Student: How does a nanobody grip a surface where greasy side chains sit among charged ones, and where exposed backbone needs hydrogen-bond partners? My target is a putative acetyltransferase from Bacillota.

Target sequence: MPKELELEISKLYIRGIKAEDWAESKEFRCGNGSMDNFLYMEAYEEHIYRHASTTLVFYEEELAAYFTLHRAPLKFQLGENEDEKVTQDALALARLAVSRKYQGKGLGTHILKEIIIRNAYIHNEIHIITDALYEKWKWYNEIGFVPLIEDEIDEENPSEVVFMALELLDGKLIVEFIDPY

Starting nanobody: QVQLVETGGGLVQAGGSLRLSCAASGRTFSSYNMAWFRQAPGTEREFVALIFRNGGTNYADSVKGRFVISRDNDKNMAYLQMNSLKSEDTAIYYCGALKLVPVRGGNLRLEIDYWGQGTQVTVSS

The predicted pose of the binder on its target:
Amino acid sequence: MPKELELEISKLYIRGIKAEDWAESKEFRCGNGSMDNFLYMEAYEEHIYRHASTTLVFYEEELAAYFTLHRAPLKFQLGENEDEKVTQDALALARLAVSRKYQGKGLGTHILKEIIIRNAYIHNEIHIITDALYEKWKWYNEIGFVPLIEDEIDEENPSEVVFMALELLDGKLIVEFIDPY
Amino acid sequence: QVQLVETGGGLVQAGGSLRLSCAASGRTFSSYNMAWFRQAPGTEREFVALIFRNGGTNYADSVKGRFVISRDNDKNMAYLQMNSLKSEDTAIYYCGALKLVPVRGGNLRLEIDYWGQGTQVTVSS
């Protein structure tokens, strides 16, 4: 069961990354160097050139988390013919990082369910895809993402990342995660 | 249970247009991806066009630029606008409602859950 939020929602503030955020981005630490370096070194430029959209999450005016979204093709097989495929341009969650100071408080779950997934529903997305870190794939799975490549979750030889997809079923996911009744 | 009923088929001269409609009964139409397939005598059924439930489209190469798939979720309708028809477009056209099949081992697959009865399109020279 993903952890319930232990922060006051009214104190959360979100917005897109701006040029003036570089100083605060330099100090961001989530425990993963690649995630820290992306925010400081790449996120603003990727955002401005529209390669990937980065959103900052603040708590009491302190940078608490960020996430990065882009679009990527997702292929589907038509029936049992492996050569007949169609594609959809899917929403891809490239990065979701929570500052170490704010970890363990349910913030990551809140961002994913109440911001990313909810906005995806509102914008009529039907899939979200991600390359989840192996140590996080079960957390994504509890929220509703499924691994697409069985070899990546082999406990004896795990992949560093696990390619996963969430299907946004009409109305069903919101009921399961927010308040089923 | 969903029932699909195609209408709009008929005889048309080459270069002409037809609009096929697929009426769906059932509360879950908005949950389905919709597609058109066709089958000419002596051939296998072939994919023509697909529209995802959110409006994204895919077309067979043979119809790109000539055919337009659309849907109206409020009316439980899918449509295929066929322009610049050629004699090789002559076939029985079927609409299908497709669901995503959860797949062990990683491939996403769309399977046809329901078929319509088909409507004949004949393009004369």

Tutor: We can follow that through mutations, each made on the parent sequence, meaning the best design so far. All structures and binding changes here are computed predictions, not laboratory measurements. Numbering runs sequentially along each chain rather than by an antibody scheme.

Student: Round one is L108F, in the binder's CDR3 loop. The leucine packs against target L74, F76 and L148, and pairs its backbone with Q77.

Tutor: It scores far below the parent sequence, with no reliable pose. A rigid ring probably fits poorly in the leucine's space.

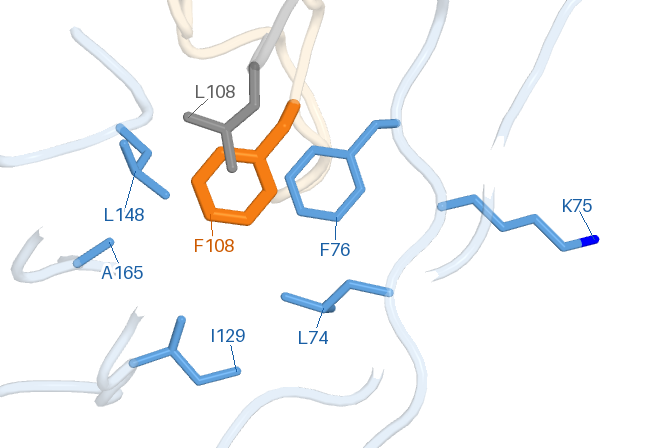
L108F near target L74, F76 and L148, with the old side chain gray, the new one orange and target residues blue. Here and below, any dashes link polar atoms that lie close in one sampled model; the text goes by what most predictions agree on, which may be fewer bonds.

Student: What about F52R in CDR2, where the ring rests on target F76, Q88 and I126?

Tutor: That falls far below too, and the placement becomes uncertain. Arginine likely brings an unwelcome charge to a largely greasy patch.

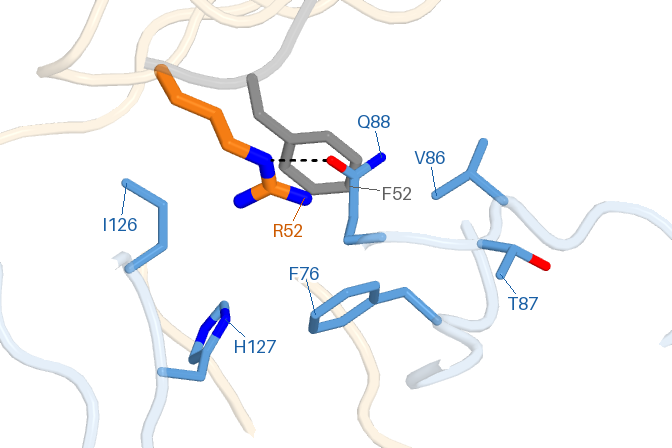
F52R beside target F76, Q88 and I126.

Student: Next come F52Q, R53G, G106I and L110Y. Besides F52's contacts, R53 touches target I126 and bonds to L168's backbone, G106 pairs with L148's backbone, and L110 packs on F76 and L78 while bonding to Q77 and G79.

Tutor: Together they score far below, without a dependable pose. Four contact positions change, so none can be blamed alone.

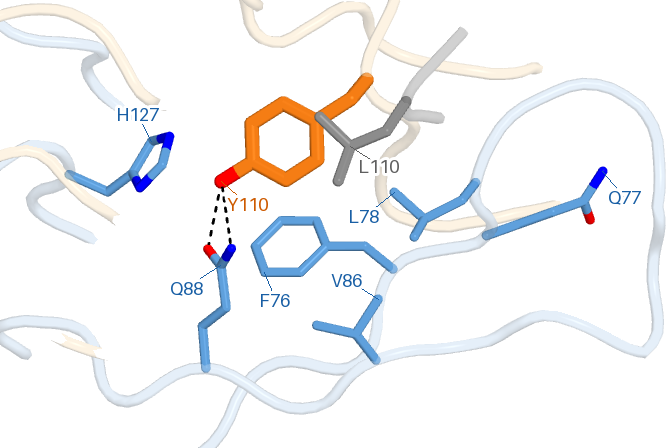
L110Y near target F76, Q77 and L78.

Student: And L108M, at the leucine against target L74, F76 and L148?

Tutor: It scores below the parent sequence. Methionine keeps those contacts, but binder S30, R53 and N54 lose hydrogen bonds to target D170, L168 and N124. A different shape here may shift the whole binder.

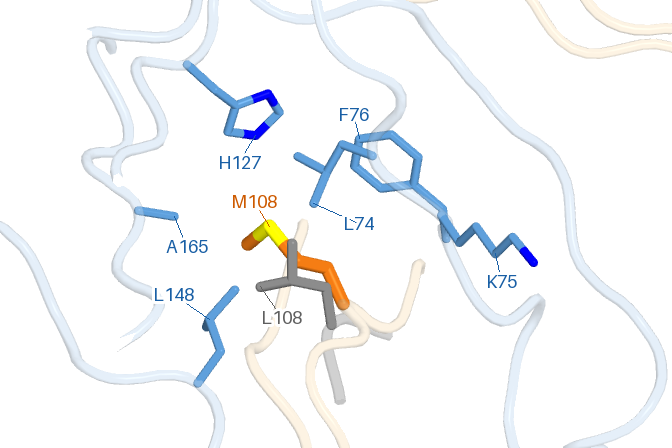
L108M among target L74, F76 and L148.

Student: Round five combines N58L and L98D. Binder N58 touches target V86 and bonds to T87's backbone; L98 only grazes L78.

Tutor: The pair lands far below, with no trustworthy pose. Leucine's side chain cannot hydrogen-bond, and aspartate puts charge near a hydrophobic residue; either could matter.

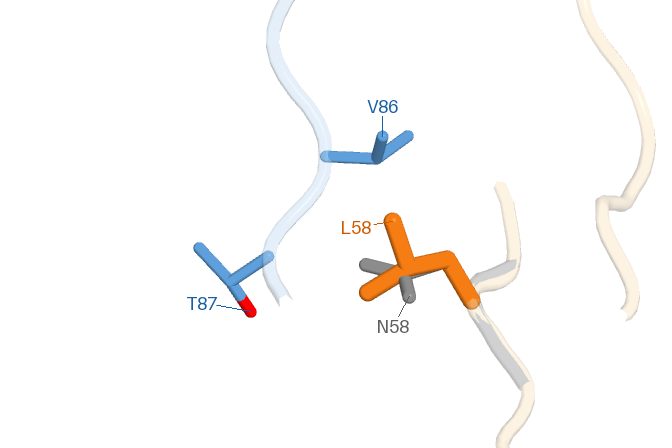
N58L, overlaid on the earlier pose, beside target V86 and T87.

Student: Now L50T, F52Q, N58M and G106K. Binder L50 brushes target L78 and V86, while the others hold the F76 patch, T87 and L148.

Tutor: Again the score is far below and the pose unresolved. Lost aromatic packing may contribute, but this round cannot separate the causes.

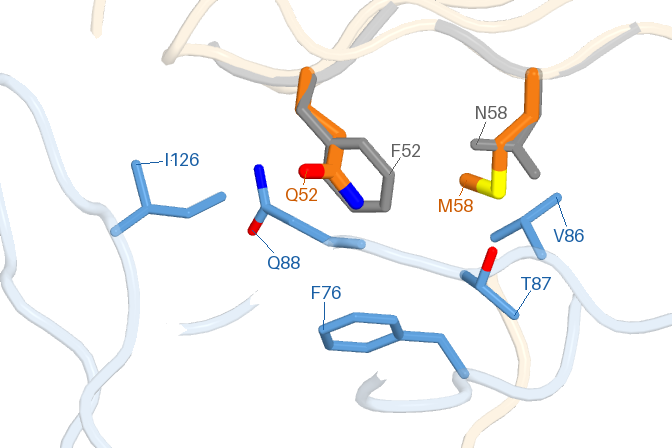
F52Q and N58M, overlaid on the earlier pose, near target F76, V86 and T87.

Student: R53H changes the arginine that lies against target I126 and bonds to L168's backbone.

Tutor: This scores below. Histidine keeps the bond but packs on L168 and L169 instead, and binder N54 loses its bond to target Q88. Arginine's reach may suit the spot better.

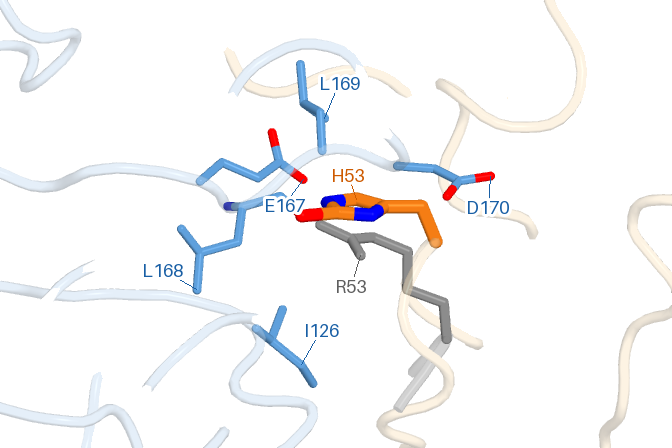
R53H near target I126, L168 and L169.

Student: D113L alters a CDR3 residue with no lasting target contact.

Tutor: It scores above the parent sequence and is carried forward. Leucine makes no lasting contact either, but framework F37 now packs on target L78, and F47 reaches E84. The effect looks indirect, perhaps through how CDR3 sits.

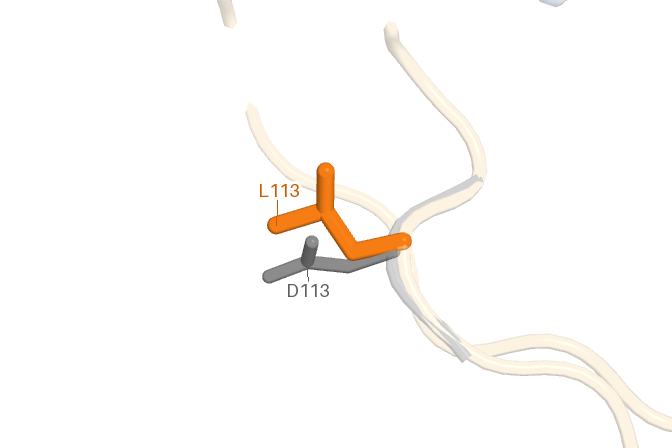
D113L, with the old binder overlaid on the new pose and no target residue close enough to draw.

Student: Round nine has G105N and R109K. The glycine's backbone bonds to target D151, and the arginine touches G79.

Tutor: They score above, and both join the parent sequence. N105 still bonds to D151, while K109 adds packing on Q77 and a salt bridge to E80. That charge pairing may help, though neither mutation appears alone.

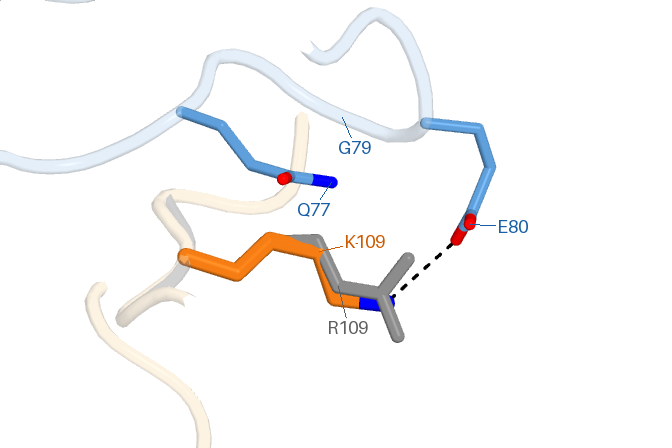
R109K beside target Q77, G79 and E80.

Student: What of S31T in CDR1, where serine just skims target L169?

Tutor: It scores about level, so the parent sequence stays. Threonine finds no steady partner, suggesting this position contributes little.

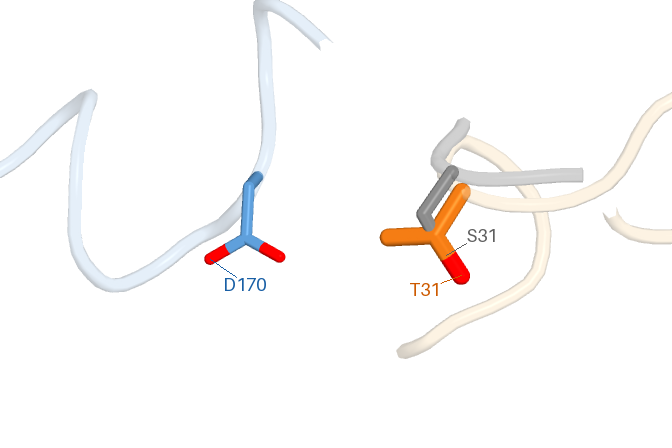
S31T near target D170.

Student: N107Y replaces a CDR3 asparagine that packs against target Q77 and hydrogen-bonds to it.

Tutor: The result is far below. Tyrosine lies against K75 and K85 instead, while binder F37, F52 and R53 lose contacts with target L78, T87 and I126. In this background, the exchange apparently does not pay.

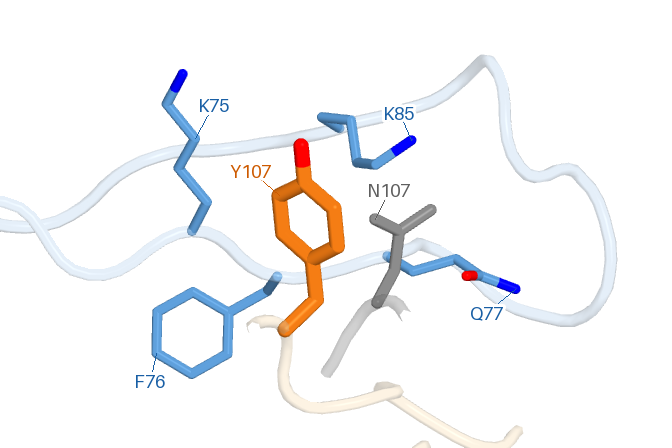
N107Y, with the old binder overlaid on the new pose, near target K75, Q77 and K85.

Student: And V103M? That valine touches target I149 and pairs its backbone with L148 and E150.

Tutor: It also scores far below. Methionine touches Q77 instead, the backbone bonds vanish, and the same three contacts go as in the previous round. The loop seems to rearrange.

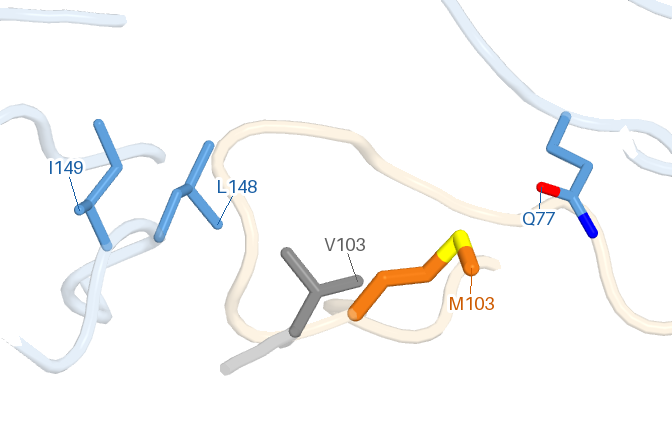
V103M near target Q77, L148 and I149.

Student: Next are R53F and L108Y. The arginine now bonds to the backbones of target I126 and L168; the leucine packs on F76, L148 and F163.

Tutor: They come in far below, with no convincing pose. Another ring at 108 is a plausible cause, but phenylalanine at 53 also removes hydrogen-bond donors.

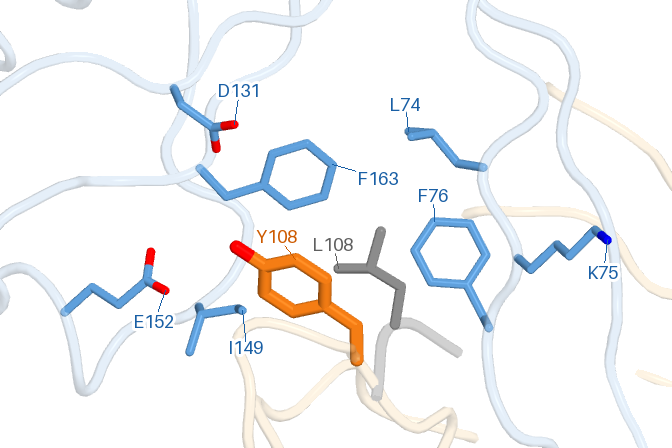
L108Y near target L74, F76 and F163.

Student: Round fourteen combines K99N, L100I, V103M and N107Y. Binder K99 has no steady partner, L100 packs on target F76, H127 and L148, V103 pairs with L148 and E150, and N107 holds Q77.

Tutor: This set scores above the parent sequence, and all four are kept. I100 retains F76 and H127, M103 touches Q77, Y107 lies against K75, F76 and K85, and N99 stays free. Binder N105 gains a backbone bond to target L148, and T57 one to Q88.

V103M and N107Y each score far below alone, so context matters. N105 may replace the anchor lost at 103, but no single mutation earns the credit.

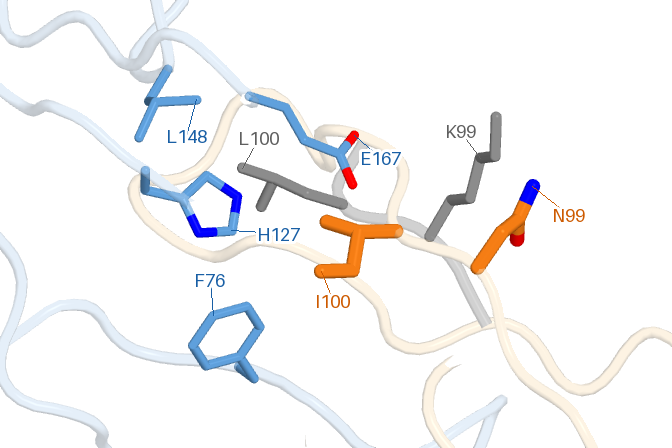
L100I and K99N near target F76, H127 and L148.

Student: Then T57N, G106L, L108F and L110W. T57 and G106 make backbone bonds to target Q88 and L148, and the two leucines flank F76.

Tutor: The score drops far below, and no pose is credible. Crowding around F76 would fit round one, although the other changes could contribute.

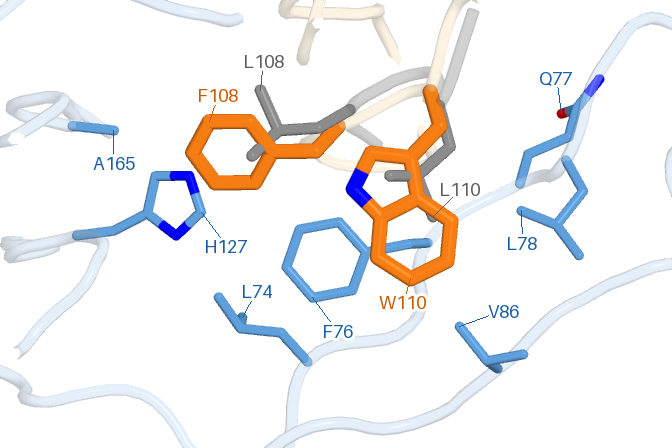
L108F and L110W around target L74, F76 and L78.

Student: What does G106R do alone, at the glycine paired with target L148?

Tutor: It scores far below. Arginine forms a salt bridge with D131 and packs on I149 and F163, but its backbone bond to L148 goes, as do those from binder R104 to E150 and N105 to L148. Glycine probably permits the shape that pairing needs.

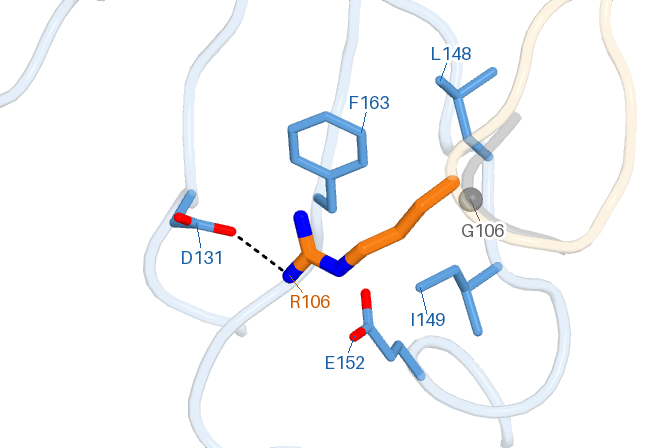
G106R near target D131, I149 and F163.

Student: Now S30T, L98S, Y107A and L108M. Binder S30 has no steady contact, L98 grazes target L78, Y107 covers K75, F76 and K85, and L108 packs on L74, F76 and H127.

Tutor: They score below. A107 keeps only K75, M108 adds L148, and T30 and S98 find no steady partner. Losing the ring may cost packing, but methionine at 108 already scores below by itself in round four.

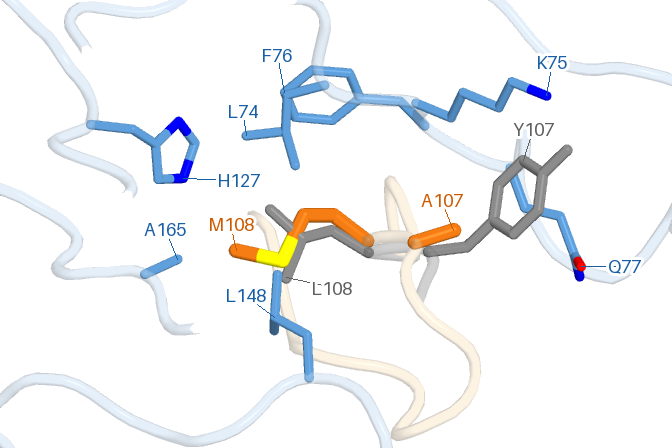
L108M and Y107A near target L74, K75 and F76.

Student: And N54F, N58H, G106Y and L110V? The asparagines bond to target N124, T87 and Q88, the glycine to L148, and the leucine packs on F76 and L78.

Tutor: This scores far below, without a settled pose. Disrupted hydrogen bonds are a likely cause, though no one change is isolated.

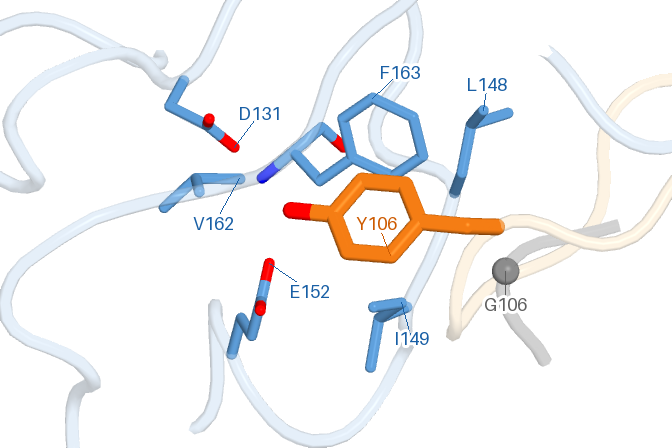
G106Y, overlaid on the earlier pose, near target L148, I149 and F163.

Student: Which design leads overall?

Tutor: The one from round fourteen, carrying K99N, L100I, V103M, G105N, N107Y, R109K and D113L. It scores far above the start, with a confidently predicted interface.

Final sequence: QVQLVETGGGLVQAGGSLRLSCAASGRTFSSYNMAWFRQAPGTEREFVALIFRNGGTNYADSVKGRFVISRDNDKNMAYLQMNSLKSEDTAIYYCGALNIVPMRNGYLKLEILYWGQGTQVTVSS

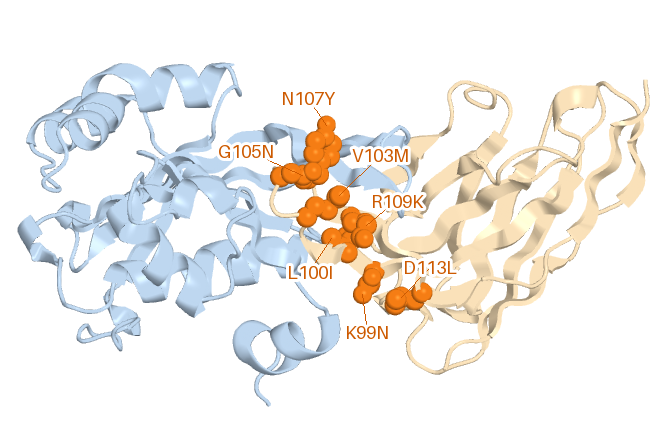
The final complex, with the target pale blue, the binder pale orange and changed side chains as orange spheres.

Student: So what does this target want from a binder?

Tutor: The predictions favor a fitted hydrophobic surface around target F76 and L78, supplied by binder F47, F52, I100, L108 and L110. They also favor backbone pairing: binder 108 and 110 with target K75, Q77 and G79, and 104 to 106 with L148 and E150, with glycine at 106.

Around that core, the favored design has polar N54 and N58 for target N124, T87 and Q88, and positive R53 and K109 facing E167 and E80. Leucine is preferred to aspartate at 113, while M103 and Y107 are favored only within their four-mutation set.

The predictions argue against rings or methionine at 108, arginine at 52, and bulk at 106, even when it offers a new salt bridge.